Engineer: The chemical problem is a largely helical surface where greasy side chains lie among charged ones. How does a nanobody cover the first kind without leaving the second unpartnered? The target is a DUF1722 domain-containing protein from Enterococcus, possibly just one domain of it.

Target sequence: MPVDESLKVFQLSWAYHKYWVMLHSQQAYEEIRHLAKGNKWNLEKQRRYEAILMECQQVRPTRGSIINTALHIWGYFKKEATIEEKKEFFALLEPQEIELNKVLDKLEKLSSKYKNRYLIDSKIFEKNSR

Starting nanobody: EVQLVESGGGVVQPGGSLRLSCAASGSISSALLLAWYRQAPGKQRELVALIEGDGDTDSADSVKGRFTISRVNAKDTVYLQMNSLRPEDTALYYCYMLELRGNNLYSYWGQGTLVTVSS

Structure prediction before any mutation:
């Protein structure tokens, strides 16, 4: 009922979904960012947000969306990562057919090693969400 | 297609310095990664130093503090400054570029320049 509480619930949900959405659809990612602008969250916005998430499940990641998402997540680690970790990460992106599970497993491992709480519990790293 | 040509290798005594250059036939400003690798006889090719697209640099522990990678985009050139050289730095040194063009990654290798460190 309070608008402040519904906005906080959305913000937690968006933090959980953000990189999963980016992986599946840049268009969906931009749409949700636009929806979240301003100080007001309401039932109409919530219904649209949920619809976007459902639509996103039907969109397969592309080579471009995989690279873009991986590079965004990589940004959290690049200053702490070892040179060997940097070598390994970029090597996973070079193949013509990227093995998505290997990329996500590497990024999840880095998230755990460097204790990034924002990423550790993200939907993108759940095995059944891929 | 980008071609990479290394130069600056040679024979140098332990403790000496060399500066390697890597000239690109195309722009390096859009590179996702620029790097130097080396391969010593009987060993696997290893990463020595890198620059990411935003300018961040890093180097292998074996050369940290002694080797510095840099770039000059206006000259489409990558450098490796090598100081306090040791016999174990003897290797063929390769320039590497990873470029993101559209939705695809392209990698380019030079032919290498030989560095020999001996007394």
């Amino acid at each position: 009922m309070p608008v402040d509480e519904s906005l906080k619930v959305f913000q937690l949900s968006w933090a959980y979904h953000k990189y999963w959405v980016m992986l599946h659809s840049q268009q969906a990612y931009e749409e949700i960012r636009h929806l979240a602008k301003g100080n007001k969250w309401n039932l109409e916005k919530q219904r649209r947000y949920e619809a976007i998430l459902m639509e996103c499940q039907q969109v397969r990641p592309t080579r471009g969306s995989i690279i873009n998402t991986a590079l965004h997540i990589w940004g959290y680690f690049k200053k702490e990562a070892t040179i060997e970790e940097k070598k390994e990460f970029f090597a996973l992106l070079e193949p013509q057919e990227i093995e998505l599970n290997k990329v996500l497993d590497k990024l999840e491992k880095l998230s755990s090693k460097y204790k990034n709480r924002y990423l550790i519990d993200s939907k993108i790293f759940e095995k059944n969400s891929r | 297609e980008v071609q990479l040509v290394e130069s600056g290798g040679g024979v140098v005594q332990p403790g000496g310095s060399l500066r390697l250059s890597c000239a690109a036939s195309g722009s390096i400003s859009s590179a996702l990664l620029l790097a130097w690798y080396r391969q010593a006889p009987g060993k696997q090719r290893e990463l020595v130093a890198l620059i990411e697209g935003d300018g961040d640099t890093d180097s292998a522990d074996s050369v940290k503090g002694r080797f510095t990678i840099s770039r000059v985009n206006a000259k489409d050139t990558v450098y490796l400054q090598m100081n306090s050289l040791r016999p174990e730095d003897t290797a063929l040194y390769y320039c590497y570029m990873l470029e993101l063009r559209g939705n695809n990654l392209y990698s380019y290798w030079g032919q290498g320049t030989l560095v020999t460190v001996s007394s």

Analyst: Every structure here is computed, and the effect of each swap is inferred from those models rather than measured. Positions run sequentially along each chain, without antibody numbering.

Engineer: The first candidate changes N to D at position 104, in the binder's CDR3.

Analyst: It is predicted to improve binding and becomes the incumbent. N104 only grazes the target's R63, whereas the negatively charged D104 forms a salt bridge with it. That pairing probably outweighs the loss of packing between binder L100 and target I67.

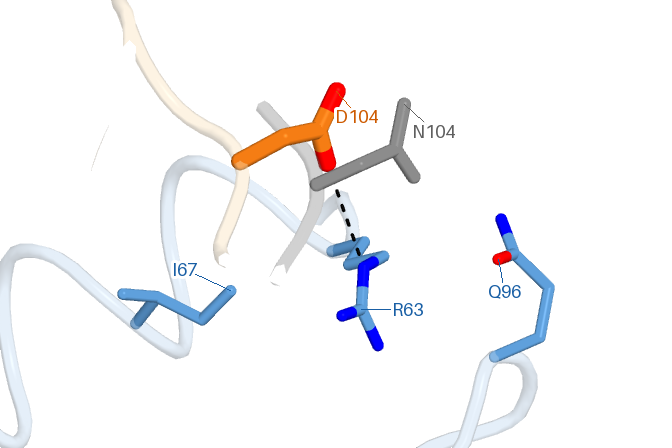
N to D at position 104, with the old side chain gray, the new one orange, and target R63, I67 and Q96 blue. Here and below, any dashes link polar atoms that lie close in one sampled model; only those that persist from model to model count as bonds in the text.

Engineer: Keeping D104, what about L to T at position 105?

Analyst: The calculation favors it, so T105 is carried forward too. Leucine lies against target I67 and L93. Threonine instead hydrogen-bonds to R63 and the backbone of L93, suggesting that this spot has polar partners a leucine cannot use.

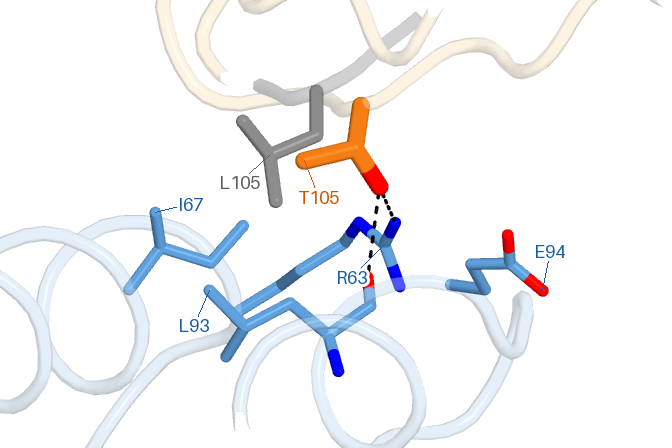
L to T at position 105, beside target R63, I67, L93 and E94.

Engineer: And L to Y at position 50, in CDR2?

Analyst: Predicted binding is far weaker, and the incumbent stays. L50 nestles against target I83 and K86. With tyrosine no reliable complex emerges, so crowding by the ring is only an inference.

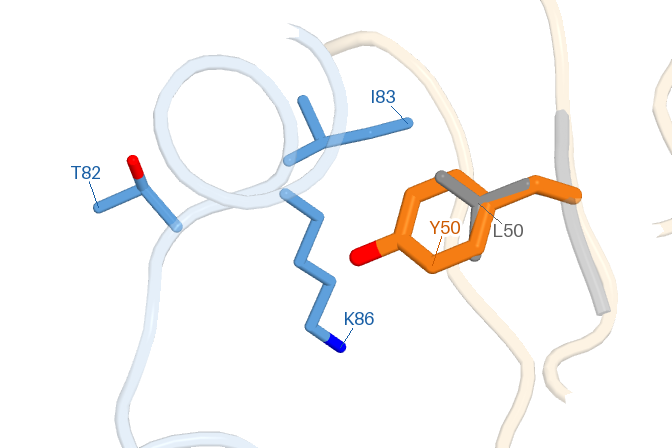
L to Y at position 50, overlaid on the earlier pose near target T82, I83 and K86.

Engineer: Back in CDR3, suppose we change T to S at position 105.

Analyst: That is strongly disfavored by the calculation, so threonine remains. Serine keeps the hydrogen bond to target R63 but loses the one to the L93 backbone. Binder N103 trades packing on target G64 for a backbone hydrogen bond, D104 loses its salt bridge, and L98 leaves target F90. Threonine's methyl group may steady the loop, supplying some of the bulk leucine has and serine lacks.

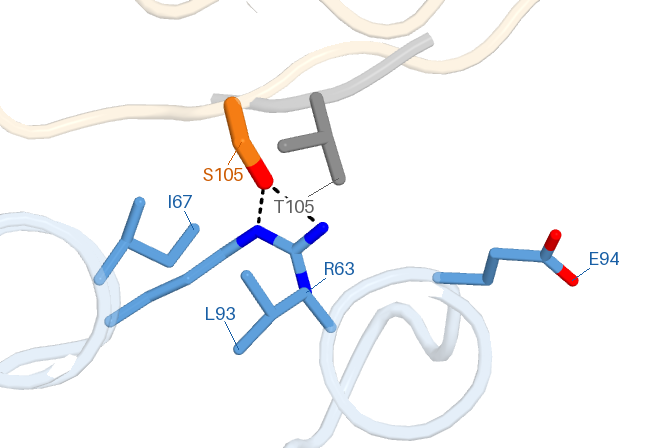
T to S at position 105, with target R63, I67, L93 and E94.

Engineer: How does L to R at position 98 fare, in the same loop?

Analyst: It is predicted to impair binding severely and is dropped. L98 rests on the ring of target F90, and the arginine candidate has no dependable pose. A charged group presumably suits that hydrophobic surface poorly.

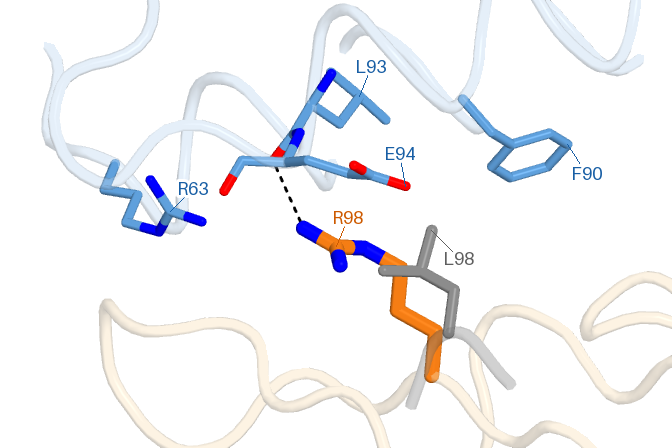
L to R at position 98, near target R63, F90, L93 and E94.

Engineer: In CDR1, what happens with L to W at position 32?

Analyst: The calculation heavily disfavors it, so we keep leucine. L32 contacts target L71 and F90, while the tryptophan version cannot be placed with confidence. Both residues are hydrophobic, which points to size or shape as the likely trouble.

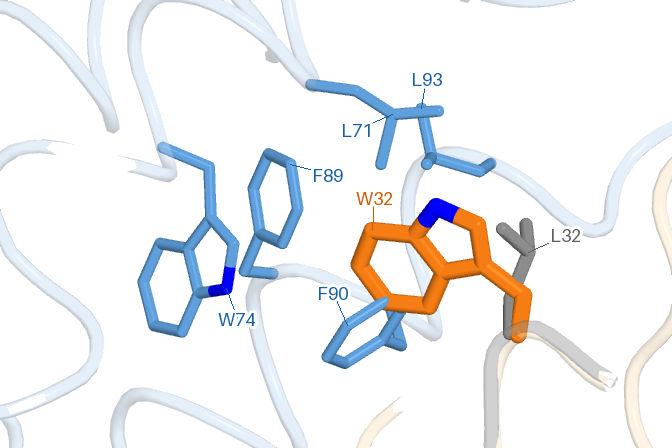
L to W at position 32, superposed on the earlier pose with target L71, W74, F89, F90 and L93.

Engineer: Then L to D at position 32?

Analyst: Predicted binding is much weaker, and leucine stays again. No trustworthy pose results, but a carboxylate against target L71 and F90 would give up water with no countercharge in return. Together, these swaps suggest a need for moderate size and nonpolar character.

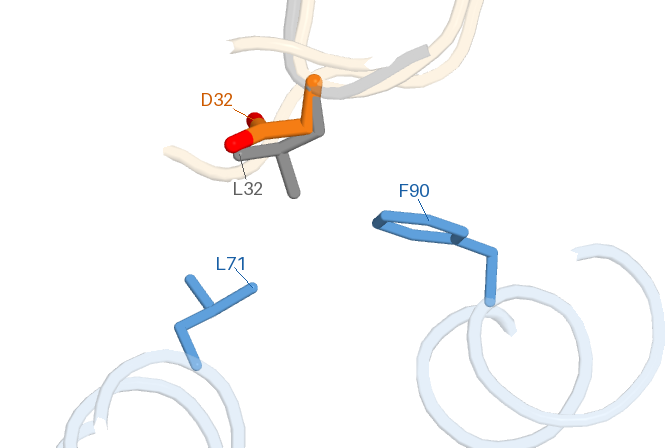
L to D at position 32, set on the earlier pose beside target L71 and F90.

Engineer: What about S to G at position 30, also in CDR1?

Analyst: Predicted binding is essentially unchanged, and the incumbent holds. Neither residue makes a lasting contact with the target, so removing the side chain apparently costs little.

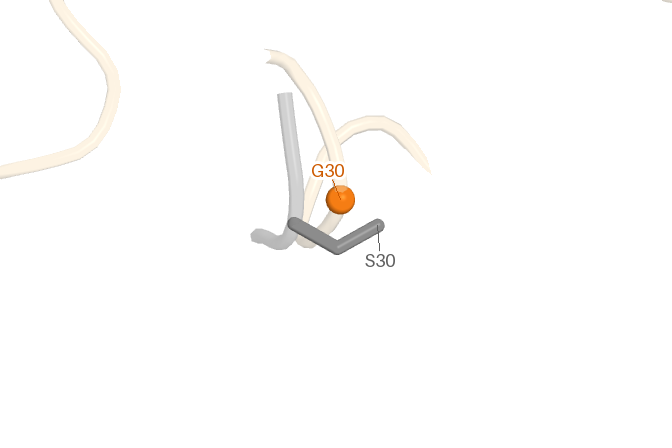
S to G at position 30, with no target residue near enough to draw.

Engineer: Returning to CDR2, take L to S at position 50.

Analyst: This is predicted to impair binding greatly and is set aside. Leucine's packing on target I83 and K86 disappears, the nanobody shifts, and serine merely brushes F90. Binder L32 also leaves target L71, and binder D58 leaves I83. Serine is probably too small and polar to seat this region.

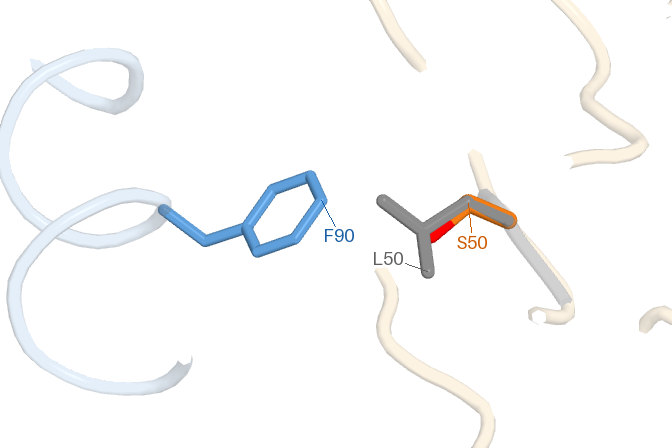
L to S at position 50, near target F90, with the old binder laid onto the new pose.

Engineer: And S to M at position 59, further along CDR2?

Analyst: The calculation has no real preference, so serine stays. Both side chains only skim target I83; methionine's extra length finds no further packing.

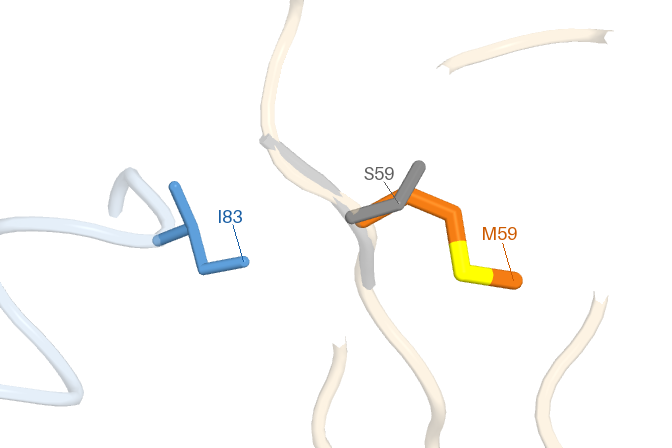
S to M at position 59, beside target I83.

Engineer: What does E to M at position 52 do, in that loop?

Analyst: Predicted binding is far weaker, so glutamate is retained. E52 hydrogen-bonds to target W74, forms a salt bridge with K86, and lies against K78, K86 and F90. The methionine candidate yields no convincing complex. It could plausibly supply the packing, so the missing carboxylate is the likelier cause.

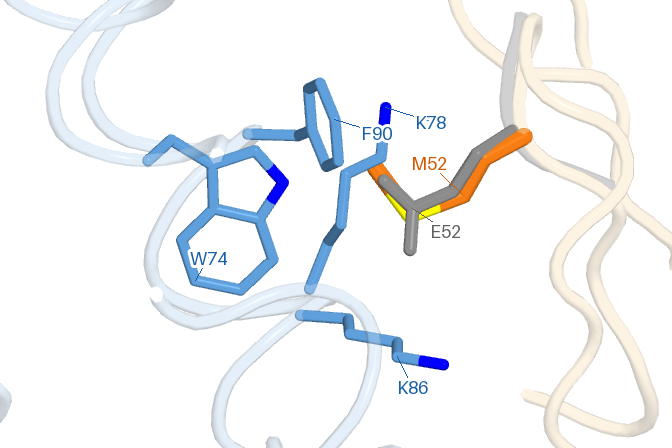
E to M at position 52, overlaid on the earlier pose with target W74, K78, K86 and F90.

Engineer: How about S to T at position 59?

Analyst: Predicted binding stays about level, and the incumbent stands. Threonine, like serine and methionine, scarcely reaches target I83, so this position seems peripheral.

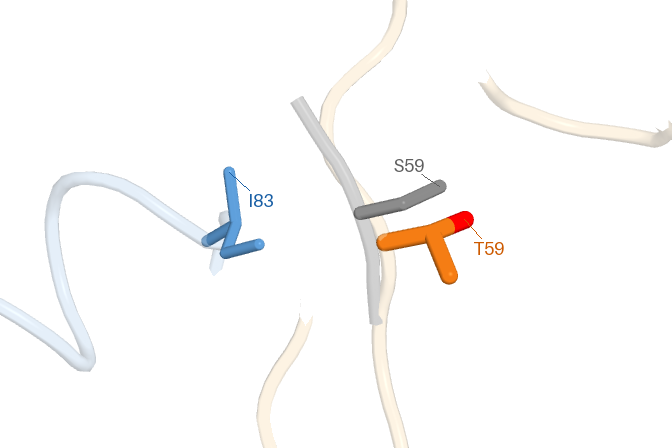
S to T at position 59, next to target I83.

Engineer: Now L to W at position 50.

Analyst: It is sharply disfavored by the calculation and is not kept. No credible pose replaces leucine's fit against target I83 and K86. With tyrosine, serine and tryptophan all faring poorly, I infer that this spot wants a medium-sized aliphatic side chain.

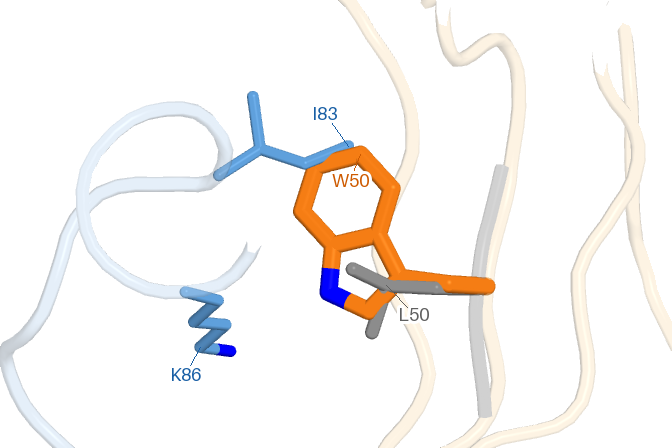
L to W at position 50, superposed on the earlier pose by target I83 and K86.

Engineer: What about D to W at position 58, in CDR2?

Analyst: It is predicted to impair binding markedly, so aspartate stays. D58 touches target I83 and pairs with the charge of K86. The nanobody adopts a different pose with tryptophan, which lies against F90 and E94 and hydrogen-bonds to E94. Those new contacts apparently cannot repay the loss of the original arrangement.

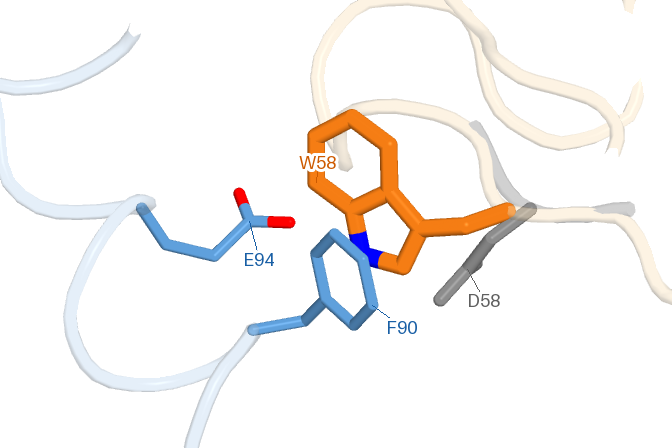
D to W at position 58, with target F90 and E94 and the old binder laid onto the new pose.

Engineer: In CDR3, suppose we change N to G at position 103.

Analyst: Predicted binding is far stronger, making this the new incumbent. Asparagine presses on target G64, while glycine only grazes G64 and I67. Binder S107 gains a hydrogen bond to target E94, though T105 loses its bond to R63 and binder E52 its packing on K78. These contacts hardly explain so large a gain; glycine may let the loop adopt a more comfortable backbone shape.

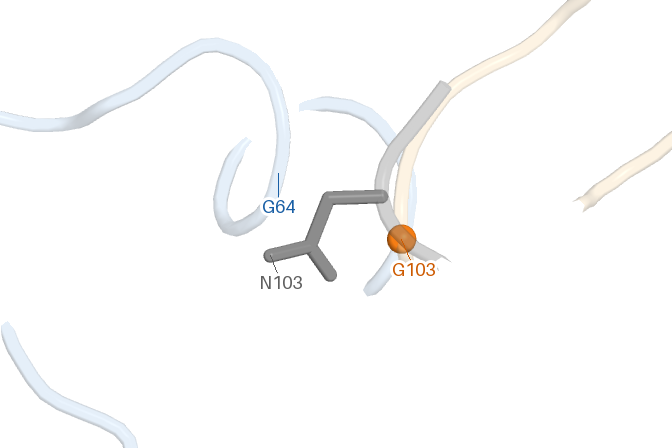
N to G at position 103, beside target G64.

Engineer: With G103 in place, what about D to N at position 58?

Analyst: The calculation rates it about equal, so D58 stays. Asparagine still touches target I83, and replaces the K86 salt bridge with packing and a hydrogen bond. Binder L32 gains packing on target F90, and binder E52 on W74 and K78, while binder D54 loses its salt bridge to K78. A small polar partner for K86 seems sufficient, charged or not.

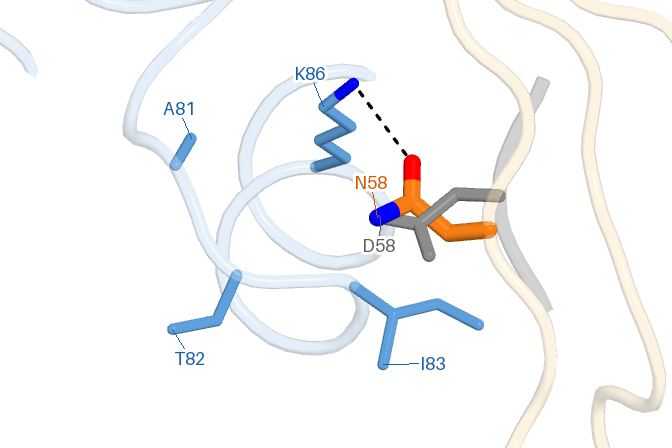
D to N at position 58, among target A81, T82, I83 and K86.

Engineer: Which design comes out best overall?

Analyst: The one carrying G103, D104 and T105. Its predicted binding is far stronger than the starting nanobody's, and its interface is modelled with confidence.

Final sequence: EVQLVESGGGVVQPGGSLRLSCAASGSISSALLLAWYRQAPGKQRELVALIEGDGDTDSADSVKGRFTISRVNAKDTVYLQMNSLRPEDTALYYCYMLELRGGDTYSYWGQGTLVTVSS

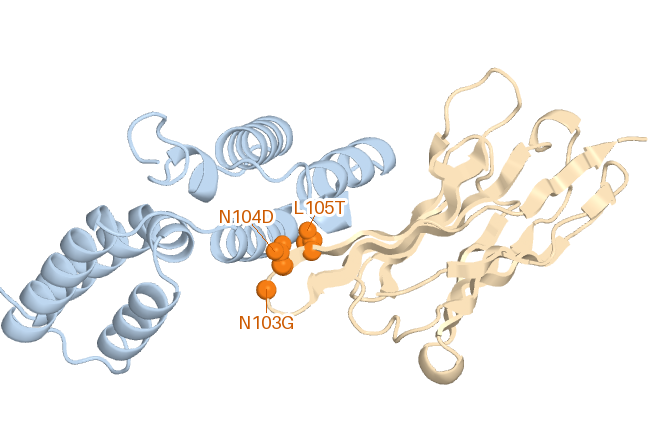
The whole final complex, with the target pale blue, the binder pale orange, and side chains that differ from the start as orange spheres.

Engineer: So what does this target want from a binder?

Analyst: The predictions favor leucines at binder positions 32, 50 and 98, covering target L71, I83 and F90. Binder L33 and framework L47 extend that packing, though neither is varied here. Around it they favor polar partners: binder E52 for target W74, K78 and K86, aspartate or asparagine at 58 for K86, and aspartate at 104 for R63. In CDR3 they also prefer glycine at 103 and threonine at 105, which packs against target I67 and bonds to the L93 backbone, while binder Y96 and S107 hydrogen-bond to target E94.

Binder positions 30 and 59 look tolerant but offer no gain with the swaps tried. The predictions argue against large rings at 32, 50 or 58, charges at 32 or 98, serine at 50 or 105, and trading the carboxylate at 52 for a nonpolar side chain.